# Side-chain chemistry at a minibinder interface with a Bacteroides DUF4840 protein

The site on this DUF4840 domain-containing protein from Bacteroides posed a mixed chemical problem. Its strands and neighbouring loops placed aliphatic and aromatic side chains among acidic and basic ones, so a binder had to cover nonpolar surface while leaving nearby charges paired or exposed to water.

Target sequence: MLLSLCCFMSCNKDEDLFSRDEIQRFLFNMKDDYYGTVEVICRKDSLTLDTLKTVARSRDSLMFIMPLEPIAKMVSDKSVAQRLCDIGEITVTAGYEFLNATGETYTNFRLYPEDAIIYGGLGAPPTIRIVFSSLYDGRYEYYNQKNYISFNIAPAELWVNGEKYETFQVPYADKIVYHFEGETK

Starting minibinder, 63 residues: DYPARRALRKAFWKAYRALFRDFADFEDEHKDEEGYEGSPEYQAFLLAFELIFALQFLIDRLP

Here is the predicted structure of the unmutated complex.
Amino acid sequence: MLLSLCCFMSCNKDEDLFSRDEIQRFLFNMKDDYYGTVEVICRKDSLTLDTLKTVARSRDSLMFIMPLEPIAKMVSDKSVAQRLCDIGEITVTAGYEFLNATGETYTNFRLYPEDAIIYGGLGAPPTIRIVFSSLYDGRYEYYNQKNYISFNIAPAELWVNGEKYETFQVPYADKIVYHFEGETK
Amino acid sequence: DYPARRALRKAFWKAYRALFRDFADFEDEHKDEEGYEGSPEYQAFLLAFELIFALQFLIDRLP
Repeated sequence: MLLSLCCFMSCNKDEDLFSRDEIQRFLFNMKDDYYGTVEVICRKDSLTLDTLKTVARSRDSLMFIMPLEPIAKMVSDKSVAQRLCDIGEITVTAGYEFLNATGETYTNFRLYPEDAIIYGGLGAPPTIRIVFSSLYDGRYEYYNQKNYISFNIAPAELWVNGEKYETFQVPYADKIVYHFEGETK
Repeated sequence: DYPARRALRKAFWKAYRALFRDFADFEDEHKDEEGYEGSPEYQAFLLAFELIFALQFLIDRLP
């Protein structure tokens, strides 16, 4: 009886902490272009990248610009590392899962980044695929007539032409973490 | 409010950075040793990371 109730509660954890109207209101409030910084931890090192351009853009999902040099530093294959440096940065899209809210001025969410794919071209440069951890949360806050967003992104794996070249994630500790802070103008 | 929440977020990130660095130092010194992943020190680092994530979860739930 008690075990069945627990299974029922787990199976009937029916997806909706928030109504559709609430979710649309969160998305509408968060819809903006955000300017700010990204700080990256690579083991002992940290690197802060100030940008004069949009660091993130929110619509129905979150788009953010991810510099690739920090990942390149953690890749042992020199040609893959060089290609990441040559590309410089990519745009990544992540879905939201809303976890908590306080009125309309604060939301807490989990991000689900899509795999970032750098396609190989004719002449055979390899296709690189970056897989992300979904362990990290973010938050949005409205304060003093500005929107603010803060979130973390961690690459977990790097694949080259369908073969796994790197694993950055260990249990509960990621070797590369990007920390984004953005505000509206 | 946002200033208090921002201050807590900065403190959390600073603590996380320090733990990350300490773990990398430990890893550099010990990862080639027999039983590395079973060692009490390694398990303590995993627990510390889990506690930091739990703390962030609680901070994000504060009013």

All structures and binding effects described here, however plausible, were predicted rather than measured.

In the starting model, the binder's first helix lay across the target's strands, while its second met target loop residues Y136 and Y172 and a polar patch around target N108. Each round applied one or more swaps to the incumbent, the best design up to that point.

## 1. Y2R/F49P

The Y2R/F49P variant ranked far worse than the starting design and could not be placed reliably on the target. Binder Y2, in the N-terminal loop, had rested against target E141, Y143 and Y148, and binder F49, in helix 2, against target Y172 and A173. Both rings were lost, and proline probably disturbed the helix, although the two effects were not separated.

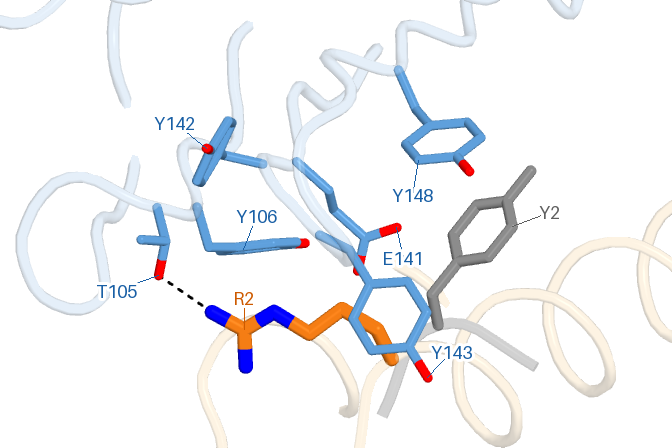
Y2R near target E141, Y143 and Y148, with the old side chain gray, the new one orange and target residues blue. The close-ups each come from a single predicted structure, whose polar contacts are dashed; the text counts only contacts that most of the models share.

## 2. Y2W/W13S

Combining Y2W with W13S gave a design that ranked worse, with no dependable binding geometry. In helix 1, binder W13 had hydrogen-bonded to target E39 and covered target I41, V177 and H179. Serine is too small to span that surface, a plausible cause, though the bulkier ring at binder position 2 may also have contributed.

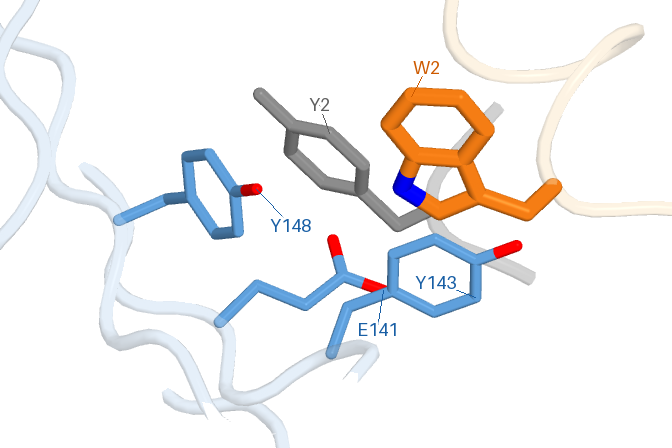
Y2W superimposed on the earlier design's pose, with target E141, Y143 and Y148.

## 3. R17K/F23I

The helix 1 swaps R17K/F23I left the ranking about the same and were not kept. Lysine preserved arginine's salt bridge to target E39 and its contact with target I41, and also reached target L47. Binder residue 23 exchanged target A173 for Y172, and the binder shifted position, apparently accommodating these fairly conservative changes without net benefit.

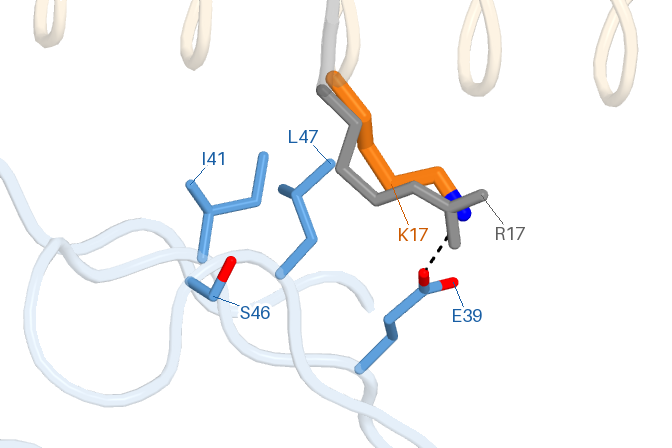
R17K beside target E39, I41 and L47.

## 4. F23I/E27G

With F23I/E27G, the design ranked worse, and its placement became uncertain. Binder F23 had touched target A173, and binder E27 had formed a salt bridge with target R43. Because F23I was tolerated alongside R17K, suspicion fell on glycine, which removed the charge and tends to loosen helices. It was not, however, tested alone.

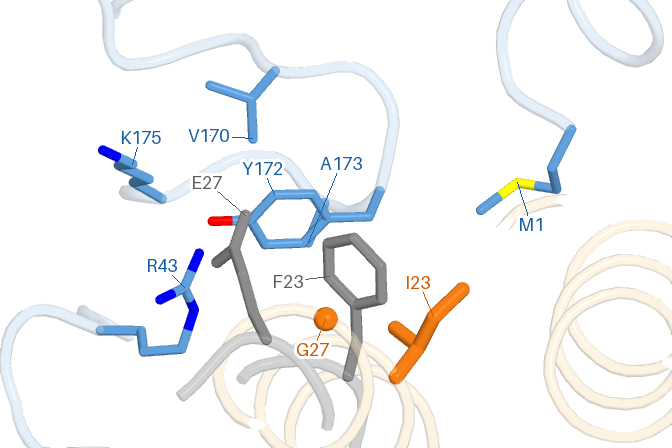
F23I and E27G with target R43, Y172 and A173.

## 5. R17V/I52L

R17V/I52L ranked better and became the incumbent. Valine gave up the salt bridge to target E39 but stayed against target I41, while binder F20 and R21 gained contact with target L47. Binder position 52, in helix 2, had no persistent target contact before or after. Leucine's greater helix propensity may have helped, but the contacts did not clearly explain the gain.

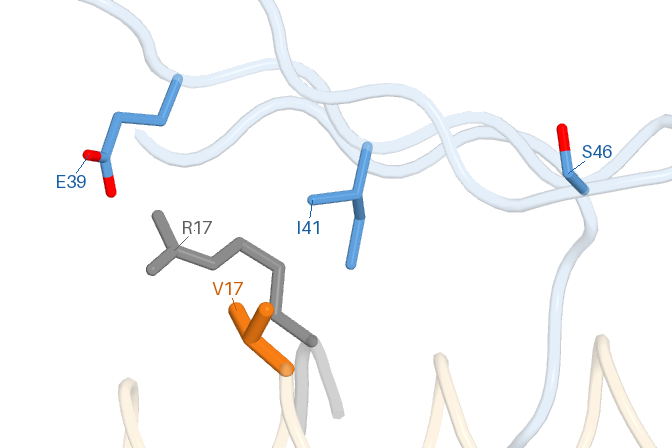
R17V beside target E39, I41 and S46.

## 6. K10R

K10R probably ranked worse and was set aside. In helix 1, binder K10 had lacked a stable partner, whereas arginine formed a salt bridge with target E181. The contacts therefore offered no reason for a loss. In general, exposed ion pairs can add little, since both charges are already well solvated.

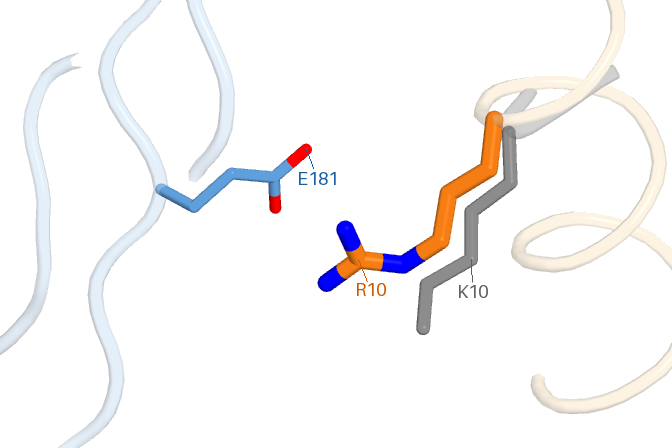
K10R with target E181.

## 7. R5P

The single swap R5P ranked far worse. Binder R5, early in helix 1, had lain against target Y106 and paired with target E141, and the variant yielded no trustworthy complex. Proline offers neither arginine's reach nor its charge, and its constrained backbone may also have distorted the start of the helix.

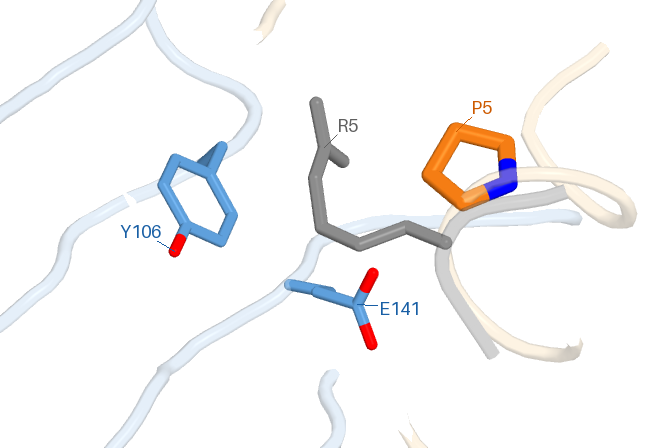
R5P with target Y106 and E141.

## 8. D60S

After the helix 2 swap D60S, the design ranked worse. Serine retained the hydrogen bond to target N108 and the backbone hydrogen bonds to target N100 and Y106. It lost the side-chain hydrogen bond to target Y106 and the salt bridge to target R139. Those interactions apparently outweighed the cost of holding aspartate near the like-charged target D137.

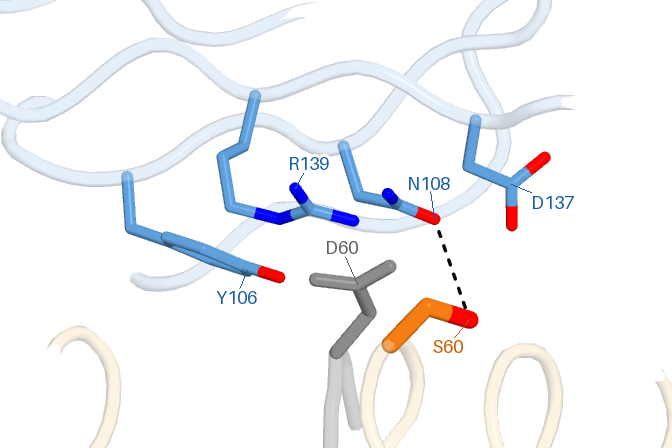
D60S among target Y106, N108, D137 and R139.

## 9. D28E/L46M

The pair D28E/L46M ranked far better and was carried forward with R17V/I52L. In helix 1, the longer E28 made contact with target D45, despite their shared charge. In helix 2, L46 had only grazed target P171, whereas methionine lightly brushed target V170, P171 and A173. Binder Y16 also gained a hydrogen bond to the backbone of target Y172. Flexible methionine may have suited this loop, although the contact changes were modest for so large a gain.

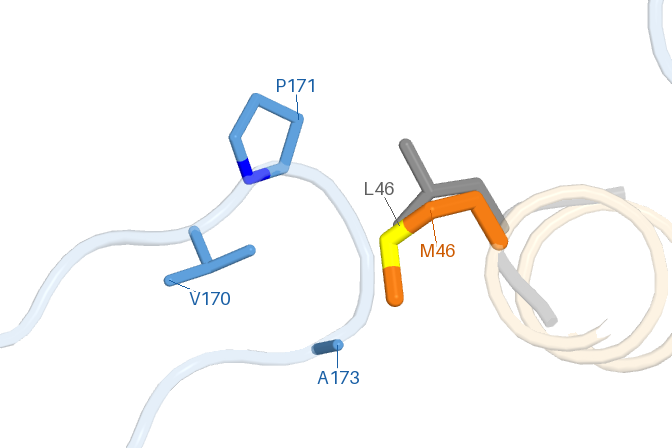
L46M beside target V170, P171 and A173.

## 10. R21F

Against the new incumbent, R21F ranked far worse, and no reliable arrangement of the two chains emerged. Binder R21, in helix 1, had made only glancing contact with target L47, too little to explain the result. A rigid, nonpolar ring may have been poorly suited to a position at the interface margin.

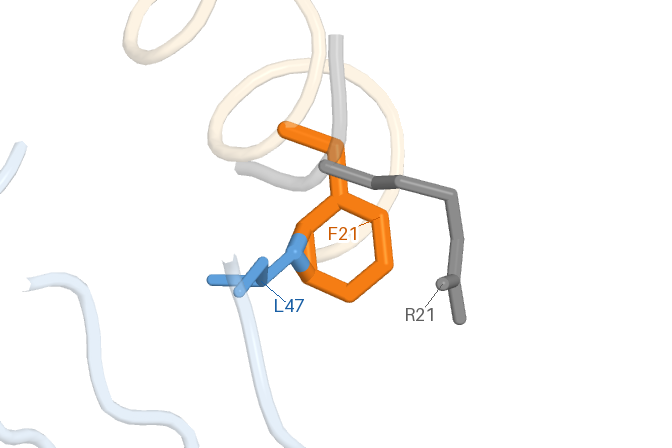
R21F with target L47.

## 11. F49Y/F53D

Introducing F49Y/F53D into helix 2 produced a design that ranked far worse. Binder Y49 still met target Y172 but no longer A173. Binder F53 had nestled against target Y136 and Y172, whereas aspartate made no lasting contact. Replacing a ring with a small, strongly hydrated acid beside these tyrosines was the likelier cause, though neither swap was isolated.

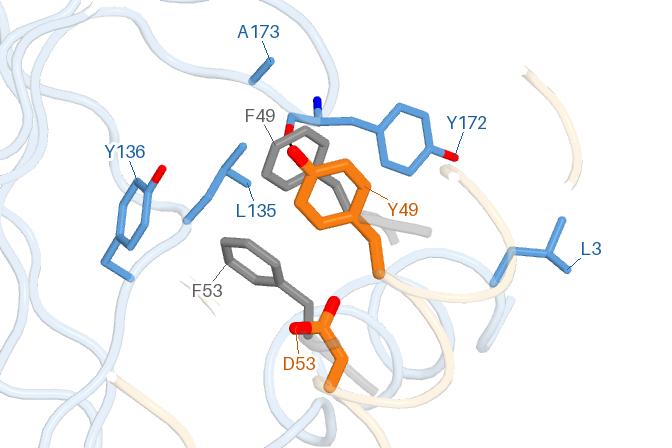
F49Y and F53D near target Y136, Y172 and A173.

## 12. Y16F/E50K

Y16F/E50K ranked about level with the incumbent, which was retained. Phenylalanine kept contact with target I41 but, lacking a hydroxyl, lost the hydrogen bond to the backbone of target Y172. In helix 2, lysine still lay against target Y172 but left target L3. Unless the swaps offset each other, neither the hydroxyl nor the negative charge appeared essential.

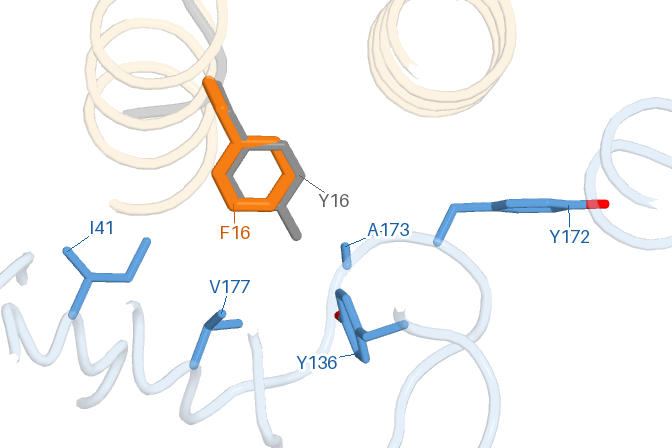
Y16F with target I41, Y136 and Y172.

## 13. M46Q

On its own, M46Q ranked worse. Glutamine replaced methionine's light contacts along the target loop with a hydrogen bond to the backbone of target P171. The side chains are similar in length, so the result suggested a preference for nonpolar character, with the new bond perhaps failing to repay the amide's loss of water.

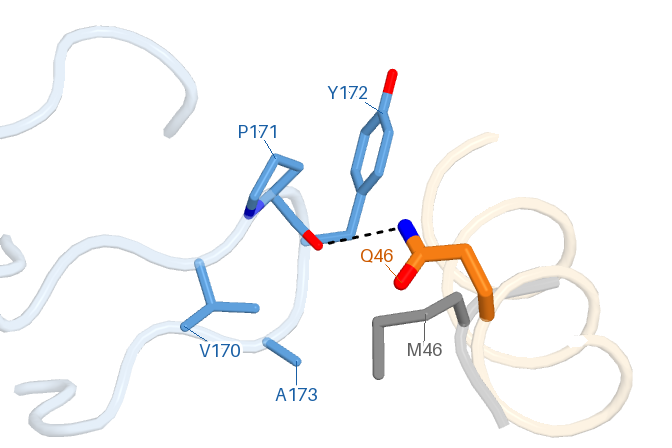
M46Q beside target V170, P171, Y172 and A173.

## 14. V17R/E28D

Restoring two starting residues through V17R/E28D made little difference to the ranking, and the incumbent stood. Arginine regained the salt bridge to target E39 while still touching target I41, and aspartate met target D45 as glutamate had. This variant differed from the start only by L46M/I52L, which pointed to those helix 2 swaps as the main source of the earlier gains.

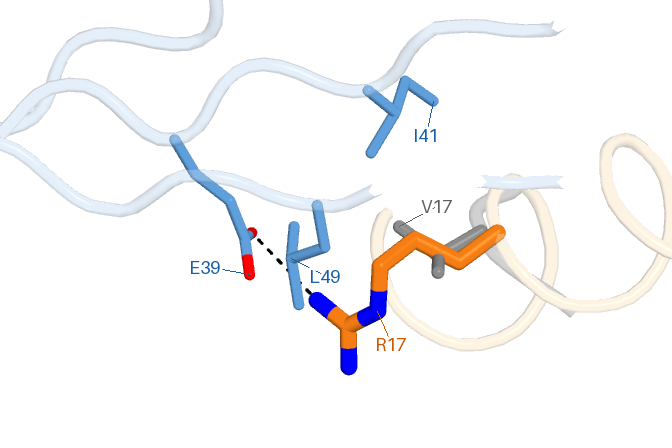
V17R with target E39, I41 and L49.

## 15. R9H

The helix 1 swap R9H ranked better and was adopted. Binder R9 had hydrogen-bonded to target S150 and paired with target E181, but sat close to the positive target R139. Histidine gave up S150 and E181, stayed against R139, and hydrogen-bonded to both R139 and target Y106. Being mostly neutral, it plausibly relieved repulsion. The binder's N-terminal loop also rearranged, with Y2 losing its contacts and the D1 backbone bonding to target Y143.

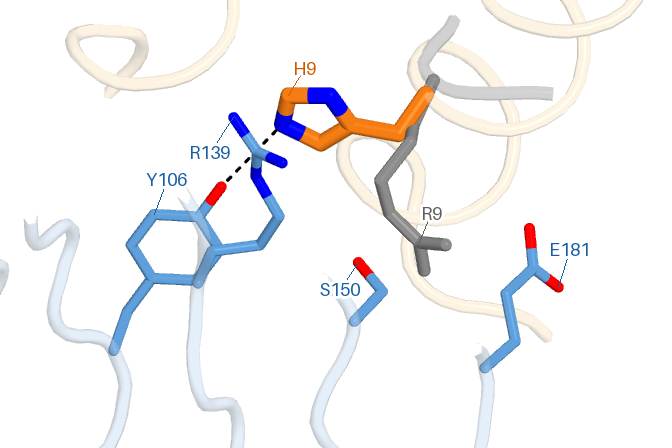
R9H among target Y106, R139, S150 and E181.

## The resulting design and the target's preferences

The best design overall carried R9H/V17 in helix 1 alongside the other retained changes, its full set of swaps being R9H/R17V/D28E/L46M/I52L. It ranked far better than the start, and its interface was predicted with confidence.

Final sequence: DYPARRALHKAFWKAYVALFRDFADFEEEHKDEEGYEGSPEYQAFMLAFELLFALQFLIDRLP

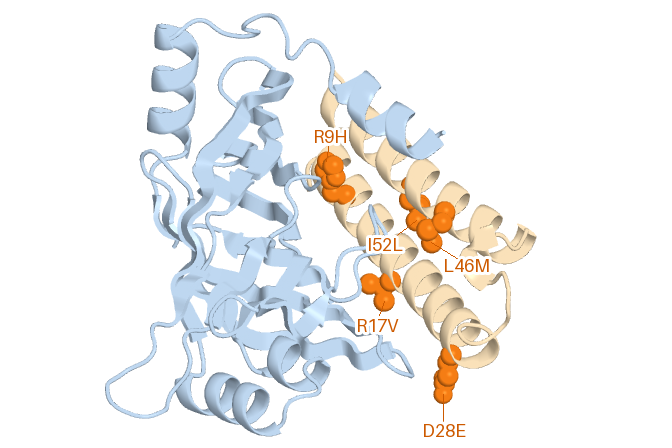
The whole final complex, with the target pale blue, the binder pale orange and side chains that differ from the start as orange spheres.

The predictions favored large, mostly nonpolar side chains at the centre of the interface. Binder W13, Y16 and F20 gathered around target I41, while binder F49 and F53 together covered target Y136, Y172 and A173. Support for these rings came from modelled contacts and paired swaps, and F20 was never varied. Beside the target loop at P171, binder position 46 did better with methionine than with glutamine, and probably better than with leucine.

Around this centre, the predictions favored polar groups matched to their neighbours. Target R139 was better served by histidine than arginine at binder position 9, and by aspartate than serine at position 60. The preferred design also kept R5 against target Y106, R21 beside target L47, and E27 paired with target R43. Binder positions 16, 17, 23, 28 and 50 appeared more permissive in the combinations tried.

For predicted binding, the changes to avoid were proline or glycine in the contacting helices, small polar replacements for the central rings, and phenylalanine at binder position 21. An added salt bridge or hydrogen bond did not by itself ensure a better ranking, and its value seemed to depend on the surrounding charges and on the packing it replaced.